Scientist: How does a small protein grip a site made of an open strand edge, which offers backbone hydrogen bonds, and exposed aromatic and aliphatic side chains? The target is a PqqD family protein from Nitrogeniibacter.

Target sequence: MTDPVLASVGARAACVAIHPGRSLALSPEWQEDEPSILFDRNSGDYWVIAPTARQWIEHLMHSAHAIPAEFLIEAVPPEVRDDAETALKQLIKLDIFRDSSD

Starting minibinder, 68 residues: MITISLKRLPNGYREMTFRDENGRVVEVYLPTKEVDRLIEEFWGQPAKALRELERMGRKALREKEAAQ

Folding the sequences together gives this model.
């Protein structure tokens, strides 16, 4: 995988969107605080994701454009924002999200 | 927080990467058919799928650490 964005060391993305190489499906929402299963039809991969990541993915799936990363982080309770920052970076590393750079 | 990913491999297996709440990581190679059956069975109840995958991941992590 030779994505120019992956060469950007240490920078937090200004905006994120669903990676264009993904065709994502989410397991049905059962209860608000339970994990979900994320499936990519293109790769056949699965991930078990936290409720926060599900909310981000649902939001981005309904959005026609990238969303500022800070909006995703600020929507999360302060006591878990470090975990949310880690989760966001992981979603970008896994090519589930793509960060935007000008 | 526990994290689980299930990468599809071309050889009829999936590579499960399990990370526990302490950041310890193990890779577990599981038959694709078994994993897909589990996921399909519990698609509407993901917590049940997570519980089973977590059991496998924790077992593999204990075995990895015992071998060291």
């Amino acid at each position: 995988m030779t994505d120019p964005v992956l060469a950007s060391v240490g920078a937090r993305a200004a905006c994120v969107a669903i990676h264009p190489g993904r065709s994502l499906a989410l397991s049905p929402e059962w209860q608000e605080d339970e994990p979900s299963i994320l499936f990519d039809r293109n790769s056949g991969d699965y991930w078990v994701i936290a409720p926060t990541a599900r909310q981000w993915i649902e939001h981005l799936m309904h959005s026609a454009h990238a969303i500022p990363a800070e909006f995703l982080i600020e929507a999360v309770p302060p006591e878990v924002r470090d975990d949310a920052e880690t989760a966001l970076k992981q979603l970008i590393k896994l090519d589930i999200f793509r960060d935007s750079s000008d | 927080m526990i994290t689980i990913s299930l990468k599809r491999l071309p050889n009829g297996y999936r590579e499960m990467t399990f990370r526990d709440e302490n950041g310890r990581v193990v890779e577990v190679y599981l038959p694709t058919k078994e994993v897909d059956r589990l996921i399909e069975e519990f698609w509407g109840q993901p917590a049940k799928a997570l519980r089973e995958l977590e059991r496998m991941g924790r077992k593999a992590l204990r075995e990895k650490e015992a071998a060291q």

Colleague: Every structure and outcome here reflects a prediction model's picture of the interface, not an experiment. The binder's first strand pairs with target Tyr46 and Val48, while its two helices and their connecting loop cover the surface from target Leu26 to Phe39.

Scientist: What does Pro46Asp do, in the binder's second helix?

Colleague: It ranks about level with the start. Asp46 still touches target Ser36 and Ile37 and adds hydrogen bonds to Ser27 and the Ile37 backbone, while binder Trp43 loses target Phe39. The cost of desolvating a carboxylate may offset the new bonds.

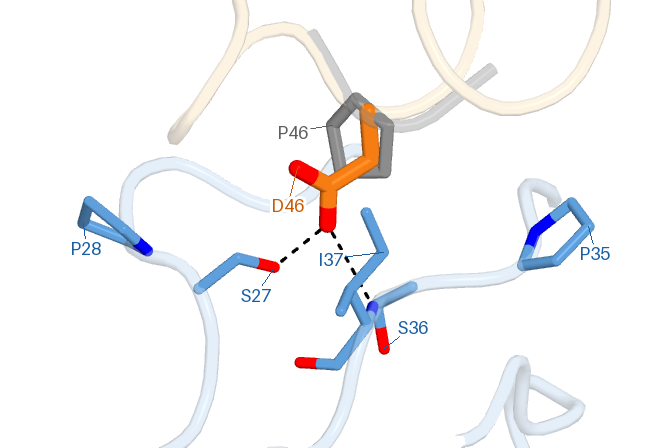
Pro46Asp near target Ser27, Ser36 and Ile37, with the old side chain gray, the new one orange and target residues blue. Dashes in these pictures mark polar contacts in a single prediction; some don't hold up in repeat predictions, and the text doesn't count them.

Scientist: And Trp43Tyr, in the loop between the helices?

Colleague: The calculation strongly disfavors it. Tryptophan spans target Leu26, Ser27, Pro28, Ile37 and Phe39, whereas tyrosine reaches only Pro28. A single ring seems too small for this largely nonpolar patch.

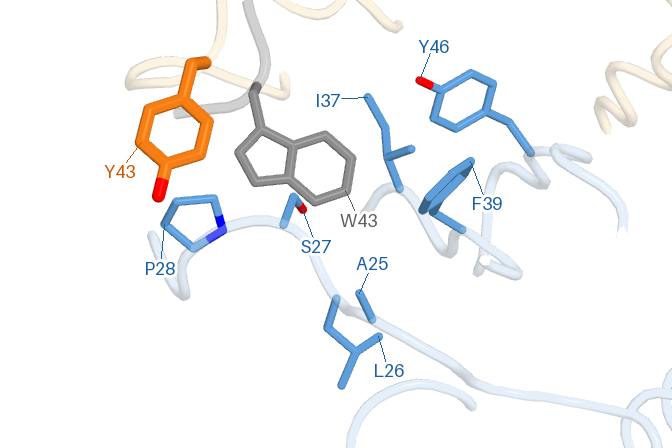
Trp43Tyr with target Leu26, Ser27, Pro28, Ile37 and Phe39.

Scientist: What about Phe18Tyr, in the second strand?

Colleague: It is predicted to improve binding, and becomes the working design. Neither ring touches the target consistently. Binder Met1 gains a backbone hydrogen bond with target Ala50, and binder Trp43 loses target Phe39. Any effect is presumably indirect, since the contacts don't show how the hydroxyl helps.

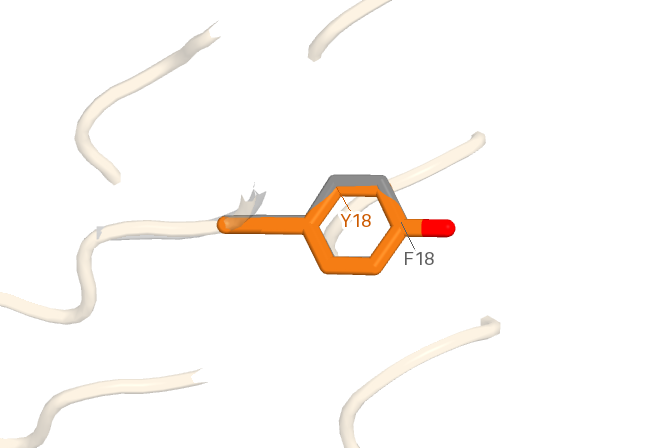
Phe18Tyr, with no target residue close enough to draw.

Scientist: Suppose Met1Ala, Leu6Tyr and Arg14Lys come together, at the binder's tip and in its strands?

Colleague: The ranking hardly moves, so the working design stays. Ala1 and Tyr6 retain backbone bonds to target Ala50 and Tyr46, respectively, and Lys14 still bonds to the target's Gly44 backbone. Both Tyr6 and Lys14 lie against target Tyr46, like their predecessors. Elsewhere, contacts come and go.

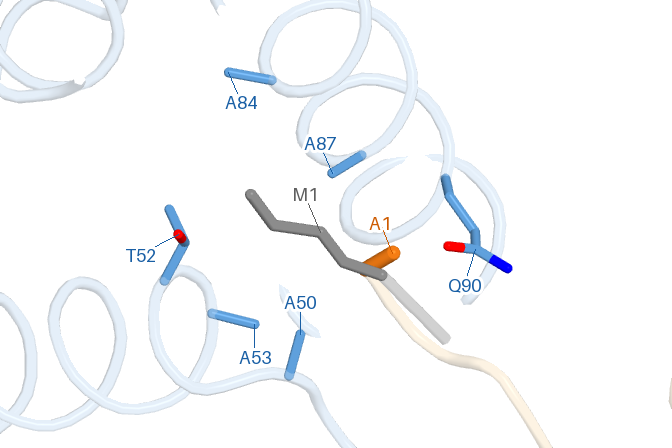
Met1Ala near target Ala50, Ala87 and Gln90.

Scientist: How does Ile39Tyr fare, in the first helix?

Colleague: It ranks far worse. Isoleucine nestles against target Ile37 and Tyr46, but with tyrosine the model cannot place the binder reliably. The ring is probably too bulky for that space.

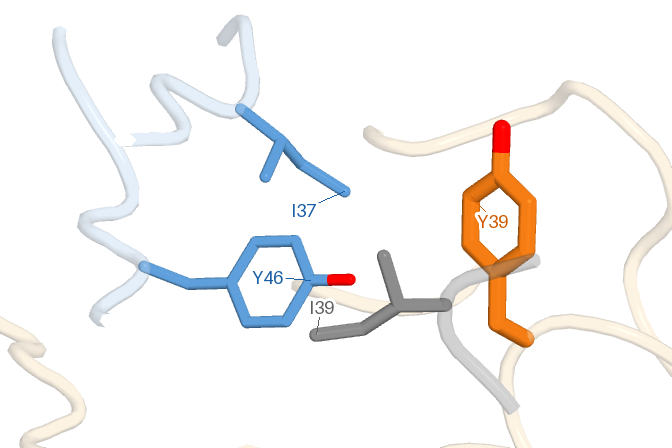
Ile39Tyr overlaid on the earlier pose, beside target Ile37 and Tyr46.

Scientist: And Gly44Pro, in the binder's loop?

Colleague: Predicted binding is essentially unchanged. Either residue only grazes target Pro28 and Trp30, though binder Gln45 loses its contact with that tryptophan. The loop apparently accepts a stiffer backbone without profiting from it.

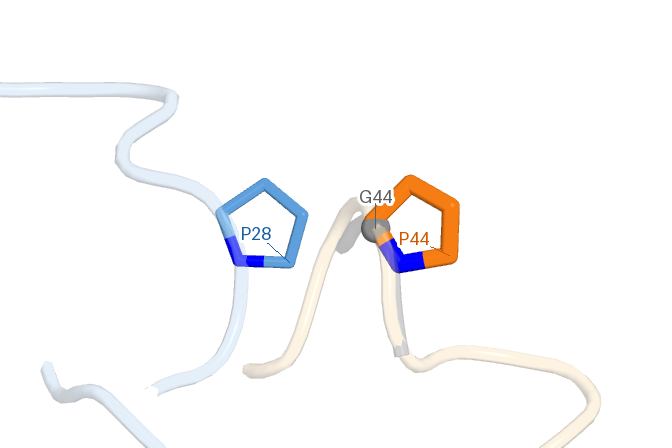
Gly44Pro near target Pro28.

Scientist: What happens with Pro46Met?

Colleague: The modelled interface deteriorates sharply. Proline rests on target Ile37, while methionine leaves the binder's placement uncertain. Since aspartate is tolerated, the trouble may be the longer side chain more than the loss of proline.

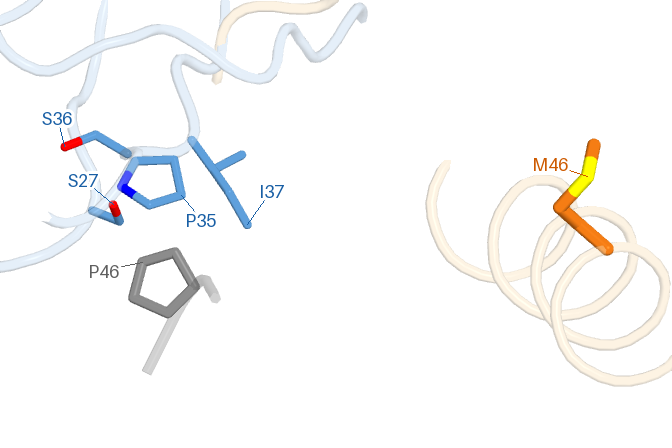
Pro46Met overlaid on the earlier pose, near target Ser27, Pro35, Ser36 and Ile37.

Scientist: What about Leu6Asp, Arg14His and Ile39Val in one design?

Colleague: That set is heavily disfavored. All three original residues touch target Tyr46, and no dependable arrangement emerges without them. A charge replacing leucine beside that ring could be costly, but no single substitution can be blamed.

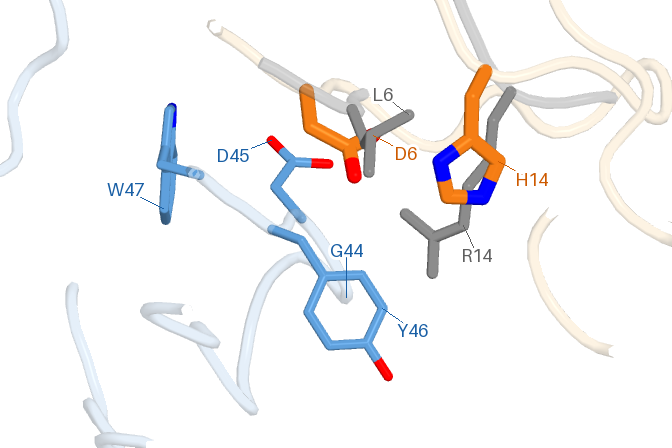
Leu6Asp and Arg14His overlaid on the earlier pose, by target Gly44, Asp45, Tyr46 and Trp47.

Scientist: And Leu50Ala, in the second helix?

Colleague: The modelled interface improves, making this the working design. Alanine keeps leucine's contacts with target Pro35 and Val48, and binder Ala47 now reaches target Glu34. The smaller side chain may let the helix settle closer.

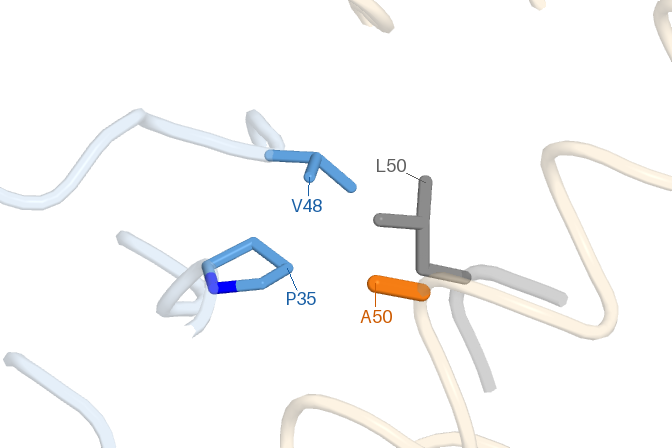
Leu50Ala with target Pro35 and Val48.

Scientist: How do Arg8Ser, in the first strand, Pro46Asp and Ala47Gln do together?

Colleague: They are predicted to diminish binding greatly. Ser8 keeps the backbone bond to target Asp45 but loses arginine's contact with Gly44. Gln47 touches target Glu34 but no longer Pro35. Asp46 again bonds to target Ser27 and the Ile37 backbone. Its neutrality in the starting design casts suspicion on the other two, without separating them.

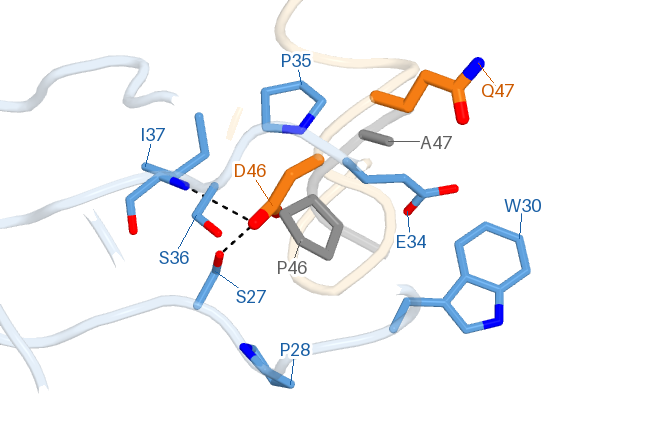
Pro46Asp and Ala47Gln near target Ser27, Glu34, Pro35, Ser36 and Ile37.

Scientist: What does Ile39Ala do?

Colleague: It ranks much worse. Alanine still touches target Tyr46 but loses Ile37. Binder Arg8 also loses target Gly44, and new contacts from binder Trp43 don't compensate. Taken with the tyrosine result, this suggests a space that isoleucine fits closely.

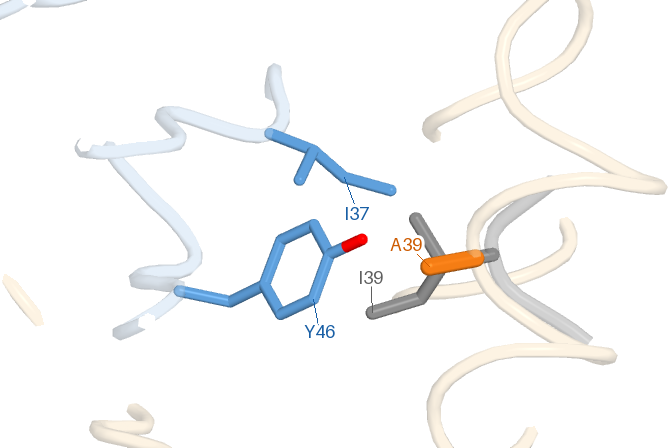
Ile39Ala beside target Ile37 and Tyr46.

Scientist: And Pro46Ser?

Colleague: The calculation shows no real preference, so proline stays. Serine holds on to target Ser36 and Ile37 and trades contact with Ser27 for a hydrogen bond to the Pro35 backbone. Binder Ala50 loses that same proline. Again, a short polar residue seems to fit.

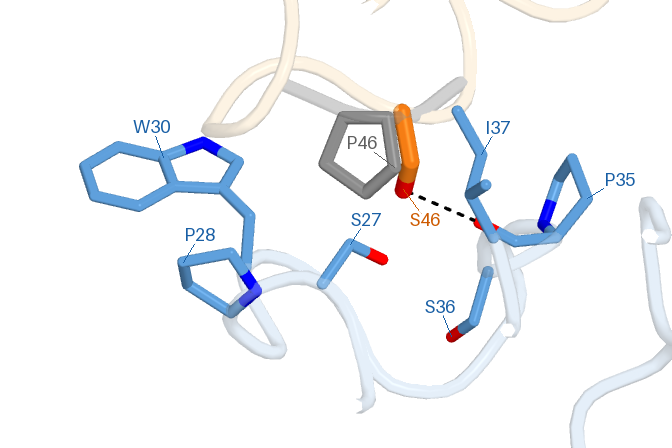
Pro46Ser near target Ser27, Pro35, Ser36 and Ile37.

Scientist: What about Ile4Trp, in the first strand?

Colleague: It is predicted to impair binding severely. Tryptophan preserves both the backbone bond and the packing with target Val48. However, binder Ala50 loses that valine and binder Pro46 loses target Ile37, so the large ring may push the second helix away.

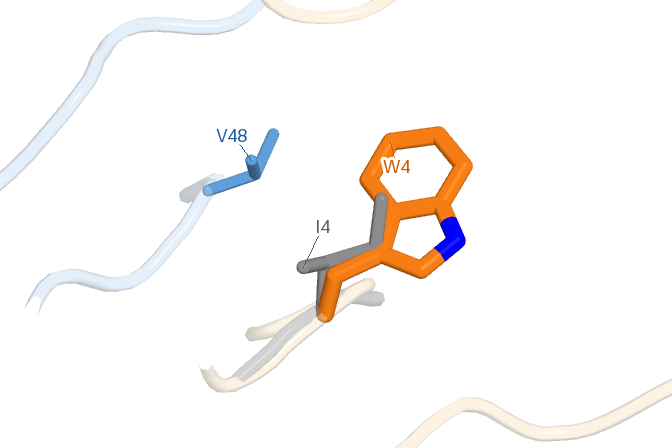
Ile4Trp against target Val48.

Scientist: And Leu53Lys, further along the second helix?

Colleague: The calculation disfavors it by a wide margin. Leucine only brushes target Val48, yet with lysine there is no trustworthy model of the complex. So slight a contact explains little, though the charge might disturb the binder's own hydrophobic packing.

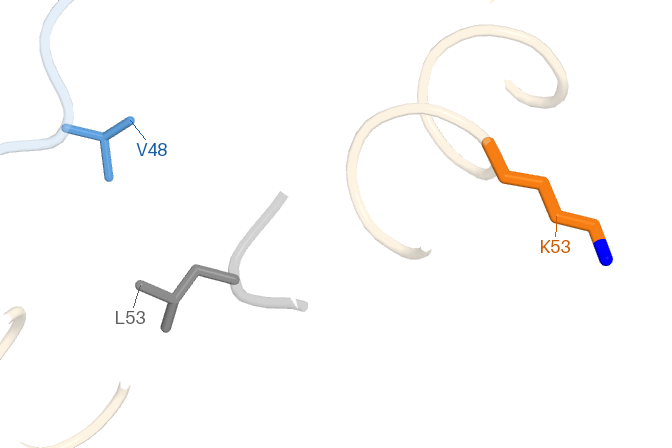
Leu53Lys overlaid on the earlier pose, near target Val48.

Scientist: How about Ile2Ala and Ser5Val, near the binder's N-terminus, with Pro46Ser?

Colleague: The combination is predicted to boost binding and becomes the working design. Ala2 gives up packing with target Gln90, Leu91 and Leu94, but keeps Trp47 and a backbone bond to Gln90. Val5 sits against target Trp47 and Leu94, which serine scarcely reaches. Ser46 bonds to target Ser27 and keeps Ser36, losing Ile37. Binder Met1 gains target Ala87, and binder Thr3 adds a bond to the target's Val48 backbone.

Valine suits both a strand and a nonpolar patch, and Pro46Ser alone is neutral. That points toward the N-terminal pair, though neither is isolated.

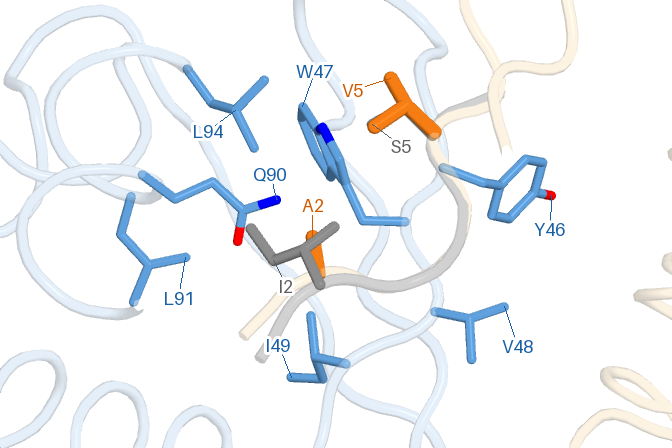
Ile2Ala and Ser5Val with target Trp47, Gln90, Leu91 and Leu94.

Scientist: What does Arg14Gln do?

Colleague: It ranks much the same and isn't carried forward. Glutamine still touches target Tyr46 but loses the bond to the Gly44 backbone. Binder Val35 and Asp36 gain contacts with that tyrosine, perhaps making up the difference.

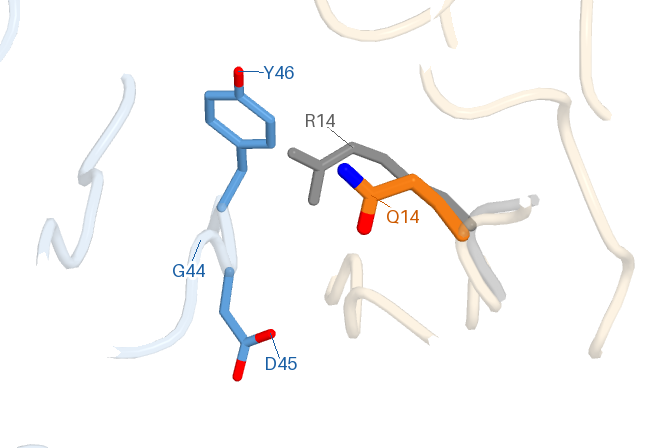
Arg14Gln near target Gly44, Asp45 and Tyr46.

Scientist: Which design comes out best overall?

Colleague: The one carrying Ile2Ala, Ser5Val, Phe18Tyr, Pro46Ser and Leu50Ala. It ranks far better than the start, and its interface is predicted with confidence.

Its sequence is: MATIVLKRLPNGYREMTYRDENGRVVEVYLPTKEVDRLIEEFWGQSAKAARELERMGRKALREKEAAQ

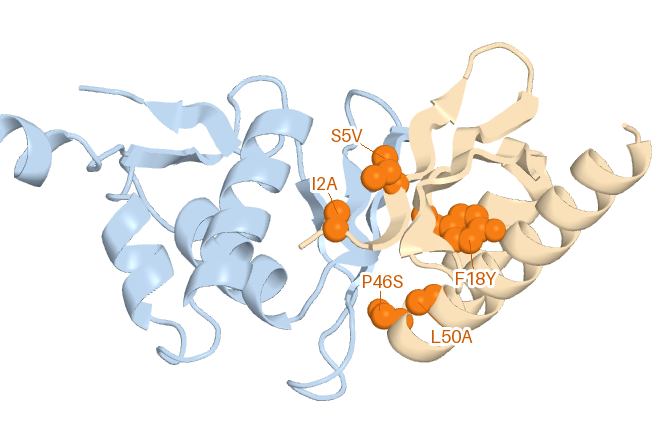
The final complex, with the target pale blue, the binder pale orange and side chains that differ from the start as orange spheres.

Scientist: So what does this target want from a binder?

Colleague: The predictions favor an extended strand, with binder residues 1 to 8 making backbone bonds to target Ala50, Val48, Tyr46 and Asp45. Along it, they favor Ile4 over a bulky ring and, as a pair, small Ala2 and nonpolar Val5 against target Trp47. Binder Trp43 supplies a broad face for target Leu26, Pro28 and Ile37, and binder Ile39 a medium, branched side chain between target Ile37 and Tyr46.

On the binder's second helix, the predictions prefer compact residues: proline, serine or aspartate at 46 and alanine at 50. Position 14 tolerates other long polar side chains, and tyrosine ranks above phenylalanine at 18, away from the interface. The substitutions to avoid are tryptophan at 4, tyrosine or alanine at 39, tyrosine at 43, methionine at 46 and lysine at 53. Extra hydrogen bonds alone bring no predicted gain at 46, and close fit appears to matter more.